# Designing a minibinder for a Nonlabens FMN-binding domain

A tyrosine sits on a strand of the target, in a site rich in arginines and lysines. The target is a Nonlabens protein containing an FMN-binding domain of the pyridoxamine 5'-phosphate oxidase Alr4036 family, and the binder is a helical minibinder of 92 residues. Every structure and outcome here comes from prediction, and none from a binding experiment.

Target sequence: MLDDYFQDLKHELRGAMSKRNHPFKYAYLSTVDENLQPRARTIVIREVSEAMNFTIFTDSRTTKVHQLQQNPKASLLFYHNKGLRQIRVDGILEPITDPQEVKRLFQKVSSKSIKDYTTQLPPGSPIKNPDHVEYVERSENHFLPLQLTPASIELLQLKRPNHLRALYTFDNNQWQGQWLVP

Starting binder: QTEIERLEEEFEDLFADYIDAGGDISPEDFQTHMQLFEILFGDADDEEFAALEALAEQYKKSGFGARYQEIIERLANLDFSERQREALRLVV

The predicted pose of the binder on its target:
Amino acid sequence: MLDDYFQDLKHELRGAMSKRNHPFKYAYLSTVDENLQPRARTIVIREVSEAMNFTIFTDSRTTKVHQLQQNPKASLLFYHNKGLRQIRVDGILEPITDPQEVKRLFQKVSSKSIKDYTTQLPPGSPIKNPDHVEYVERSENHFLPLQLTPASIELLQLKRPNHLRALYTFDNNQWQGQWLVP
Amino acid sequence: QTEIERLEEEFEDLFADYIDAGGDISPEDFQTHMQLFEILFGDADDEEFAALEALAEQYKKSGFGARYQEIIERLANLDFSERQREALRLVV
Repeated sequence: MLDDYFQDLKHELRGAMSKRNHPFKYAYLSTVDENLQPRARTIVIREVSEAMNFTIFTDSRTTKVHQLQQNPKASLLFYHNKGLRQIRVDGILEPITDPQEVKRLFQKVSSKSIKDYTTQLPPGSPIKNPDHVEYVERSENHFLPLQLTPASIELLQLKRPNHLRALYTFDNNQWQGQWLVP
Repeated sequence: QTEIERLEEEFEDLFADYIDAGGDISPEDFQTHMQLFEILFGDADDEEFAALEALAEQYKKSGFGARYQEIIERLANLDFSERQREALRLVV
């Protein structure tokens, strides 16, 4: 029963990658800044591996990248409002640095969006006028894929007759489940 | 059908790639994208369509209107249901 729900959440998360606009393509990523302040923003999940590693894309100049370099602990929060289901993934967020893997992943960026990684200034930089965004024709693109390696996954499923809450932790190369009070 | 499917992909990709590249998105703009997608391409229910005028106002205030303008114009030239055409009229 616990394992059946884990396989179901795994299949839904992985299957969402091939569906249009599935809620589990998006998550709230929480990081911690140098002052221990929680920071959060929406991100897109680009891959979910069989081992439940989560790949996201970012610009290397963003504050989330600075934050993970100081403290790699992070969480992903997924919410499916129509399914009444929440998934929280806690783990470690790290850059993907293998050049062949980075190249493979960059091929998933649409041709219309490649220039978003080529702005002169980092995303979030102050500007006086929205027309003042400079793009650098010559080339350093700031594409950086990141991988979250989970330590735990928590499921909350609202349903009748009883709501379900389960915590899965990765231990001894296996996922171990336990029921929690919803 | 093929052109509708391409525009569906482009609509989703522009949103997702903007977020990936470090673009900021307010919770309101995120909700607007998800709801507009369901109305234009997905399985919007009667309550979602009833909220269409308010959704169109949120779209016009959002930072995303200009990014989608080309896609919206191409969609407006295709055959759609009456509900989808109403959505397009309000956001064009």

Mutations are always in the binder. Each design is compared with the parent sequence, meaning the best binder so far.

## The charged contacts of helices 1 and 3

What happens with E12Q, F30Y and E70Q together? E12, on helix 1, lies against target R20, hydrogen-bonds to the backbone of N21 and forms a salt bridge with K25. F30, on helix 2, rests on target Y26 and T42, while E70, on helix 4, has no lasting contact.

Result: Predicted affinity decreases sharply, and the binder can no longer be placed reliably. Removing negative charge near a basic surface is a plausible cause, but the new hydroxyl at position 30 could also contribute.

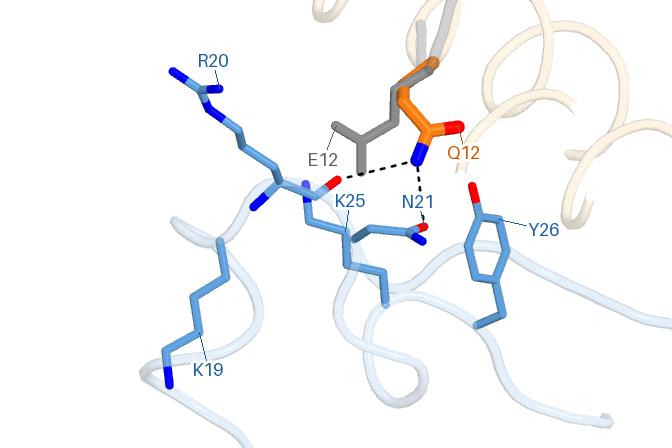
E12Q beside target K19, R20, N21, K25 and Y26, with the old side chain gray, the new one orange and the target residues blue. Dashes in these pictures mark polar contacts in a single prediction; only those that persist from model to model count as bonds in the text.

How about E8D, A21M and F37N? On helix 1, E8 leans on target R20, and A21 meets target D116 and Y117. F37, on helix 2, covers target R20 and N21.

Result: This design is a poorer predicted binder, with an uncertain position on the target. Methionine may crowd the alanine's space, or the smaller residues may cover R20 less well; the effects cannot be separated.

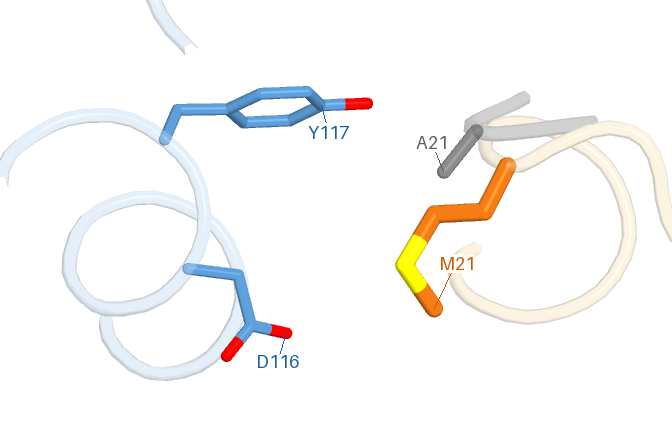
A21M with target D116 and Y117.

What if acids become aromatics, through E12F, E48W and E70Y? E12 engages target R20, N21 and K25, and E48, on helix 3, pairs with target K82. E70 has no regular partner.

Result: Computed binding goes down a long way, and no dependable complex emerges. Both lost charge and added bulk could be responsible.

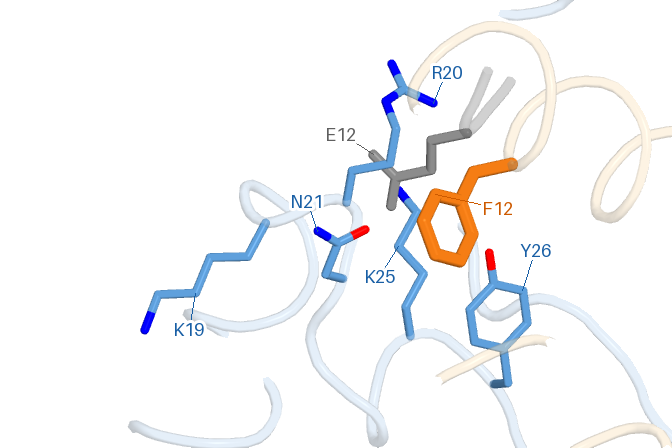
E12F with target K19, R20, N21, K25 and Y26.

What does E10D do? It keeps the charge but shortens a helix 1 side chain that forms a salt bridge with target K112.

Result: The design is predicted to bind more weakly, and its placement is uncertain. Aspartate may be too short to reach the lysine comfortably.

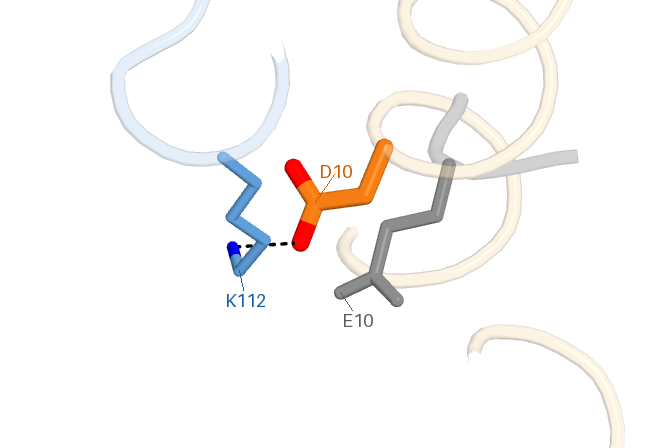
E10D with target K112.

And E12I by itself? A branched hydrocarbon replaces the glutamate that meets target R20, N21 and K25.

Result: Predicted affinity decreases greatly, leaving no trustworthy binding arrangement. Glutamine, phenylalanine and isoleucine at this position all appear in much poorer predicted binders, though only isoleucine is tested alone. The likely lesson is that this basic stretch of the target prefers a carboxylate.

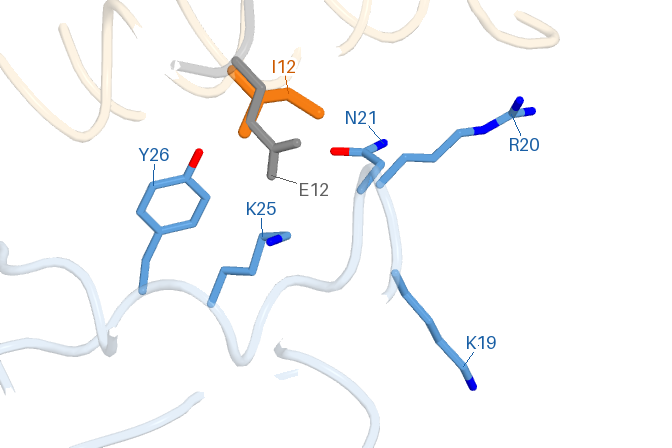
E12I with target K19, R20, N21, K25 and Y26.

What follows from reversing a charge with E48R? The original glutamate on helix 3 forms a salt bridge with target K82.

Result: Computed binding goes down, and the modelled complex is unreliable. Arginine probably turns an attraction to the lysine into repulsion. The starting binder remains the parent sequence.

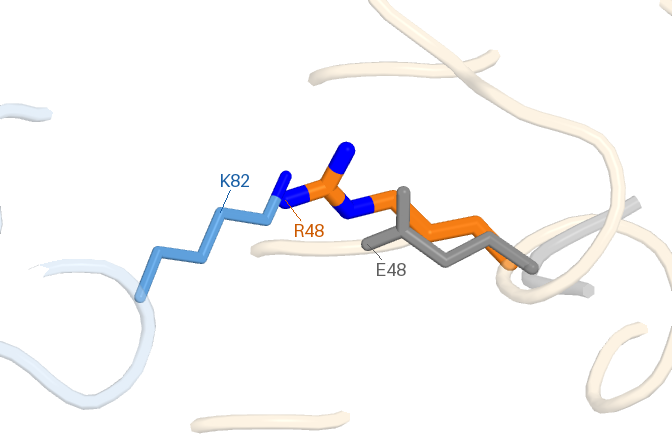
E48R near target K82, with the variant laid onto the parent's pose.

## The face toward Y26 and the helices behind it

How does the binder respond to F30L? The phenylalanine on helix 2 touches target Y26 and T42, and leucine is smaller but still hydrophobic.

Result: It is predicted to bind far more tightly, and F30L joins the parent sequence. L30 keeps Y26 and lets go of T42. Binder E38 and the backbone of M34 now hydrogen-bond to target N21, while binder H33 stops doing so. E9 and E12 lose their salt bridges to target R20 and K25, respectively, although E12 now lies against K25. Leucine may let helix 2 settle more comfortably, and the value of E12 evidently goes beyond that salt bridge.

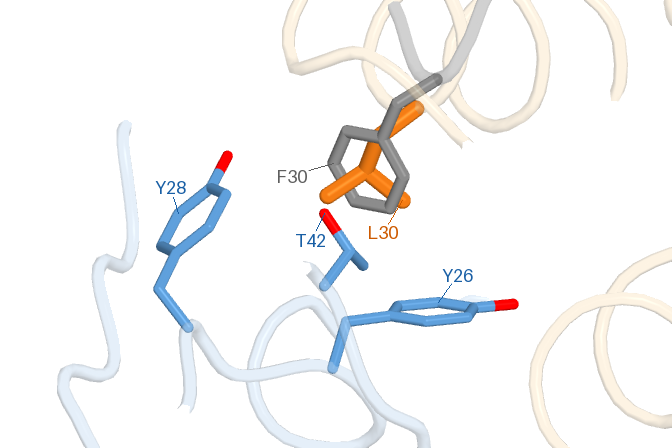
F30L with target Y26, Y28 and T42.

What comes of N77G? This asparagine on helix 4 makes no persistent contact with the target.

Result: Predicted affinity is essentially unchanged, and the parent sequence stays. Glycine finds no partner either, and any cost to the helix seems too small to show.

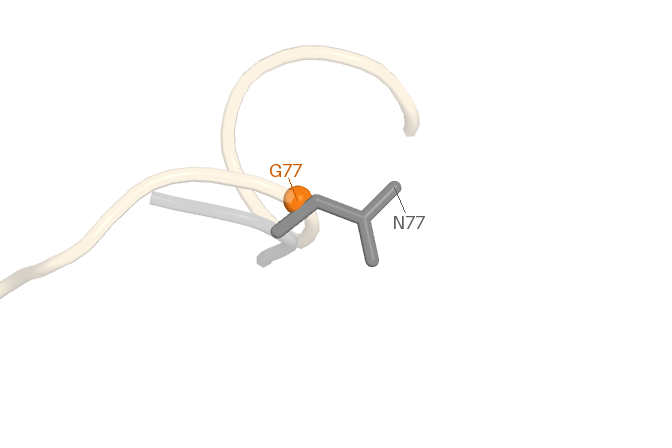
N77G, with no target residue near enough to draw.

What about combining A16L, A51G and Y68Q? A16, on helix 1, touches target V44. A51 on helix 3 and Y68 on helix 4 have no consistent target contacts.

Result: The design is a better predicted binder, and all three mutations are carried forward. L16 reaches target Y26 and R46 as well as V44, while G51 and Q68 remain unengaged. E9 regains its salt bridge with target R20, and I19 loses touch with target T42. Leucine filling space over the strands is the likeliest explanation, but no design tests it alone.

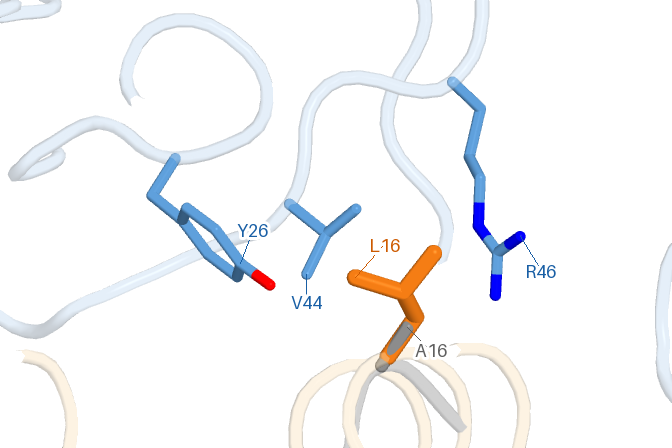
A16L with target Y26, V44 and R46.

Where does L30G lead? It removes the side chain that rests on target Y26.

Result: Computed binding goes down steeply, so leucine stays. G30 holds no stable contact, and L16 loses target R46. E12 trades its packing against target K25 for a salt bridge. Taken with phenylalanine, and less clearly tyrosine, this suggests that position 30 needs enough hydrophobic bulk to reach Y26, but less than an aromatic ring.

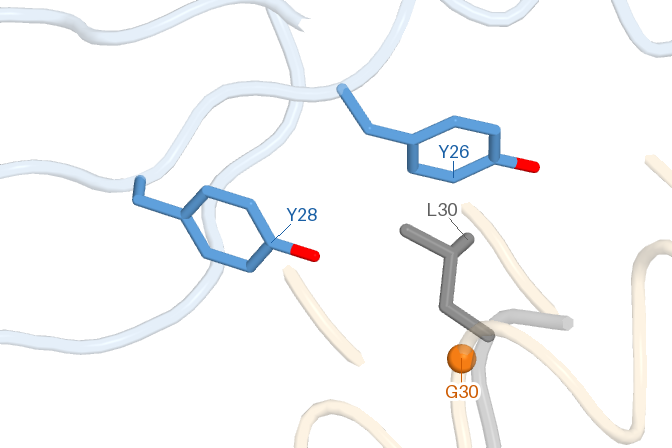
L30G with target Y26 and Y28.

## Helices 1 and 2 along the strands and loops

What is the effect of E9Y, D17E and F37V? E9 pairs with target R20, and F37 covers target R20 and N21. D17, on helix 1, forms a salt bridge with target R46 and hydrogen-bonds to S110 and S113.

Result: Predicted affinity decreases. Y9 has no steady partner, though binder E8 picks up a salt bridge with R20. E17 keeps the serine hydrogen bonds but loses R46, and V37 still touches R20 and N21. The lost ion pairs may explain the decline, but no single mutation can be blamed.

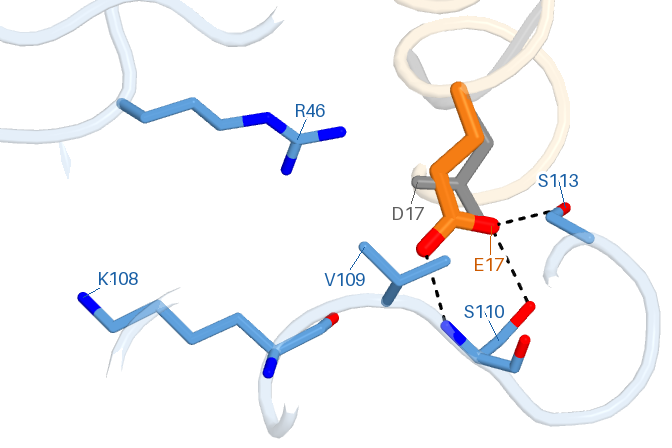
D17E with target R46, K108, V109, S110 and S113.

How does I19V fare? It trims a carbon from a helix 1 residue that sits against target Y26, I43 and V44.

Result: Computed binding stays about level, and the parent sequence keeps isoleucine. V19 holds I43 and V44 but no longer reaches Y26, so that particular contact appears dispensable.

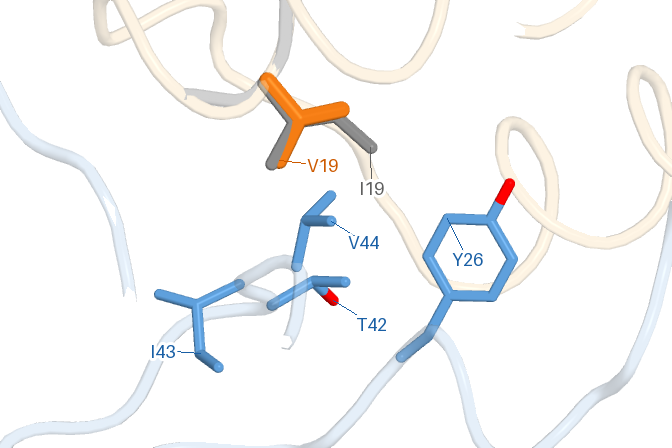
I19V with target Y26, T42, I43 and V44.

What do D13W, H33F and M34V do together? In the parent sequence, D13 on helix 1 pairs with target R20. On helix 2, H33 only grazes target N21 and Y26, while M34 nestles against target N21, P23 and Y26 and hydrogen-bonds to N21 through its backbone.

Result: This is a much poorer predicted binder, with no well-defined placement. Possible causes include the lost acid, crowding by the new rings, and valine's shorter reach and weaker preference for helices.

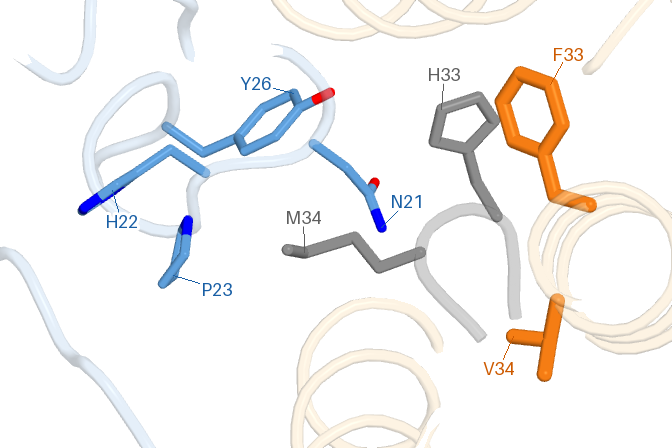
M34V and H33F near target N21, H22, P23 and Y26, with the variant laid onto the parent's pose.

What if D17F is the only mutation? An aromatic ring replaces the aspartate that links target R46, S110 and S113.

Result: The design is predicted to bind more weakly. F17 lies against target R46, K108, V109 and S113, but the salt bridge and hydrogen bonds are gone. Binder I19 and I25 gain contacts with target T42, while E70 loses a salt bridge that it makes with target K112 in the parent sequence. Both glutamate and phenylalanine give up the ion pair with R46, which suggests that aspartate's length and charge suit this spot.

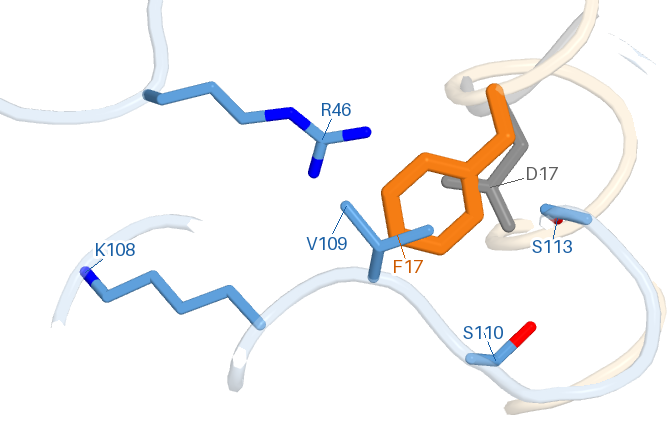
D17F with target R46, K108, V109, S110 and S113.

And F37R? The ring on helix 2 that lies over target R20 and N21 becomes a long, positively charged side chain.

Result: Computed binding goes down, and the parent sequence is retained. R37 still touches R20 but loses N21. Binder E9 gives up R20 and E12 stops packing against it, while E8 gains a salt bridge there and L16 reaches target K25. Repulsion between the neighbouring arginines probably disturbs this patch.

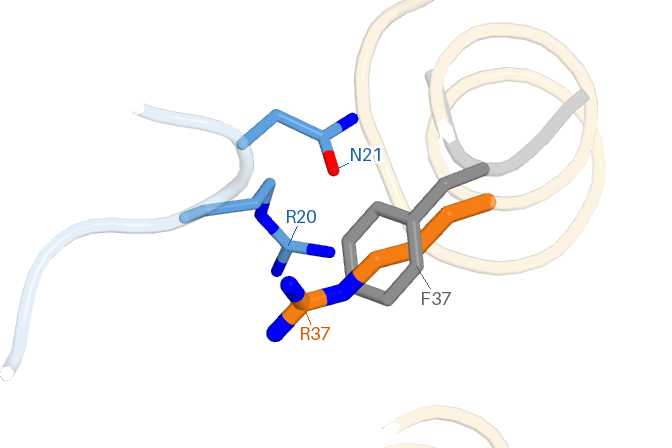
F37R with target R20 and N21.

What does G22Q bring? This glycine, at the end of helix 1, only brushes target P123.

Result: Predicted affinity increases, and G22Q is carried forward. Q22 also just skims P123, so its own contacts do not explain the gain. Nearby, binder D24 now rests on target R41 and hydrogen-bonds to the backbone of T42. E12 recovers its salt bridge with target K25, and L16 loses target R46. Replacing a flexible glycine may steady the helix end and reposition the following loop.

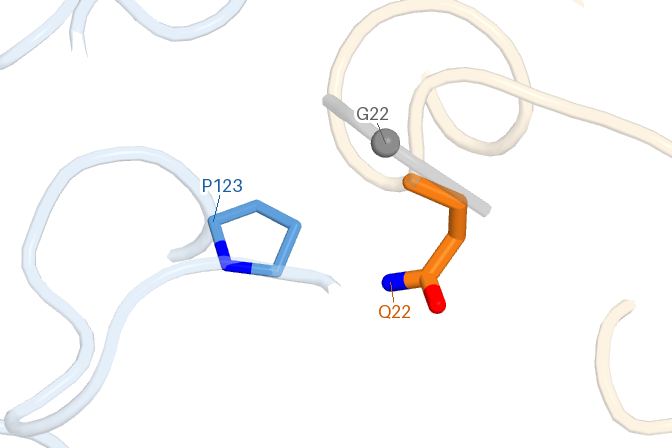
G22Q with target P123.

## The whole interface

The best design carries A16L, G22Q, F30L, A51G and Y68Q. It is predicted to bind far more tightly than the starting binder, and its interface is modelled with confidence.

Final binder: QTEIERLEEEFEDLFLDYIDAQGDISPEDLQTHMQLFEILFGDADDEEFAGLEALAEQYKKSGFGARQQEIIERLANLDFSERQREALRLVV

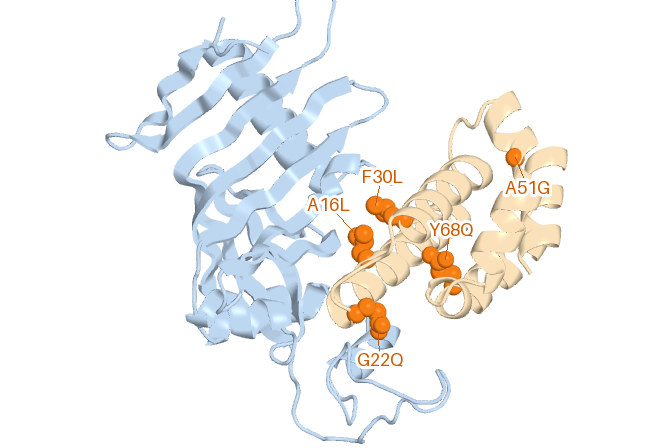
The final complex, with the target pale blue, the binder pale orange and the side chains that differ from the start as orange spheres.

So what does this target want? The predictions favor an acidic helix 1 facing its arginines and lysines. The clearest cases are glutamate at binder position 12 for target R20, N21 and K25, glutamate at 10 for target K112, and aspartate at 17 for target R46, S110 and S113.

They also favor hydrophobic cover over target Y26 and V44, supplied by binder positions 15, 16, 19, 30 and 34. Leucine at 30 has the strongest support, leucine at 16 probably helps, and isoleucine and valine serve about equally at 19. Phenylalanine suits position 37 over target R20, and glutamine is preferred to glycine at 22.

The predictions argue against hydrophobic replacements at binder positions 12 and 17, a shorter acid at 10, arginine at 37 or 48, and either glycine or phenylalanine at 30.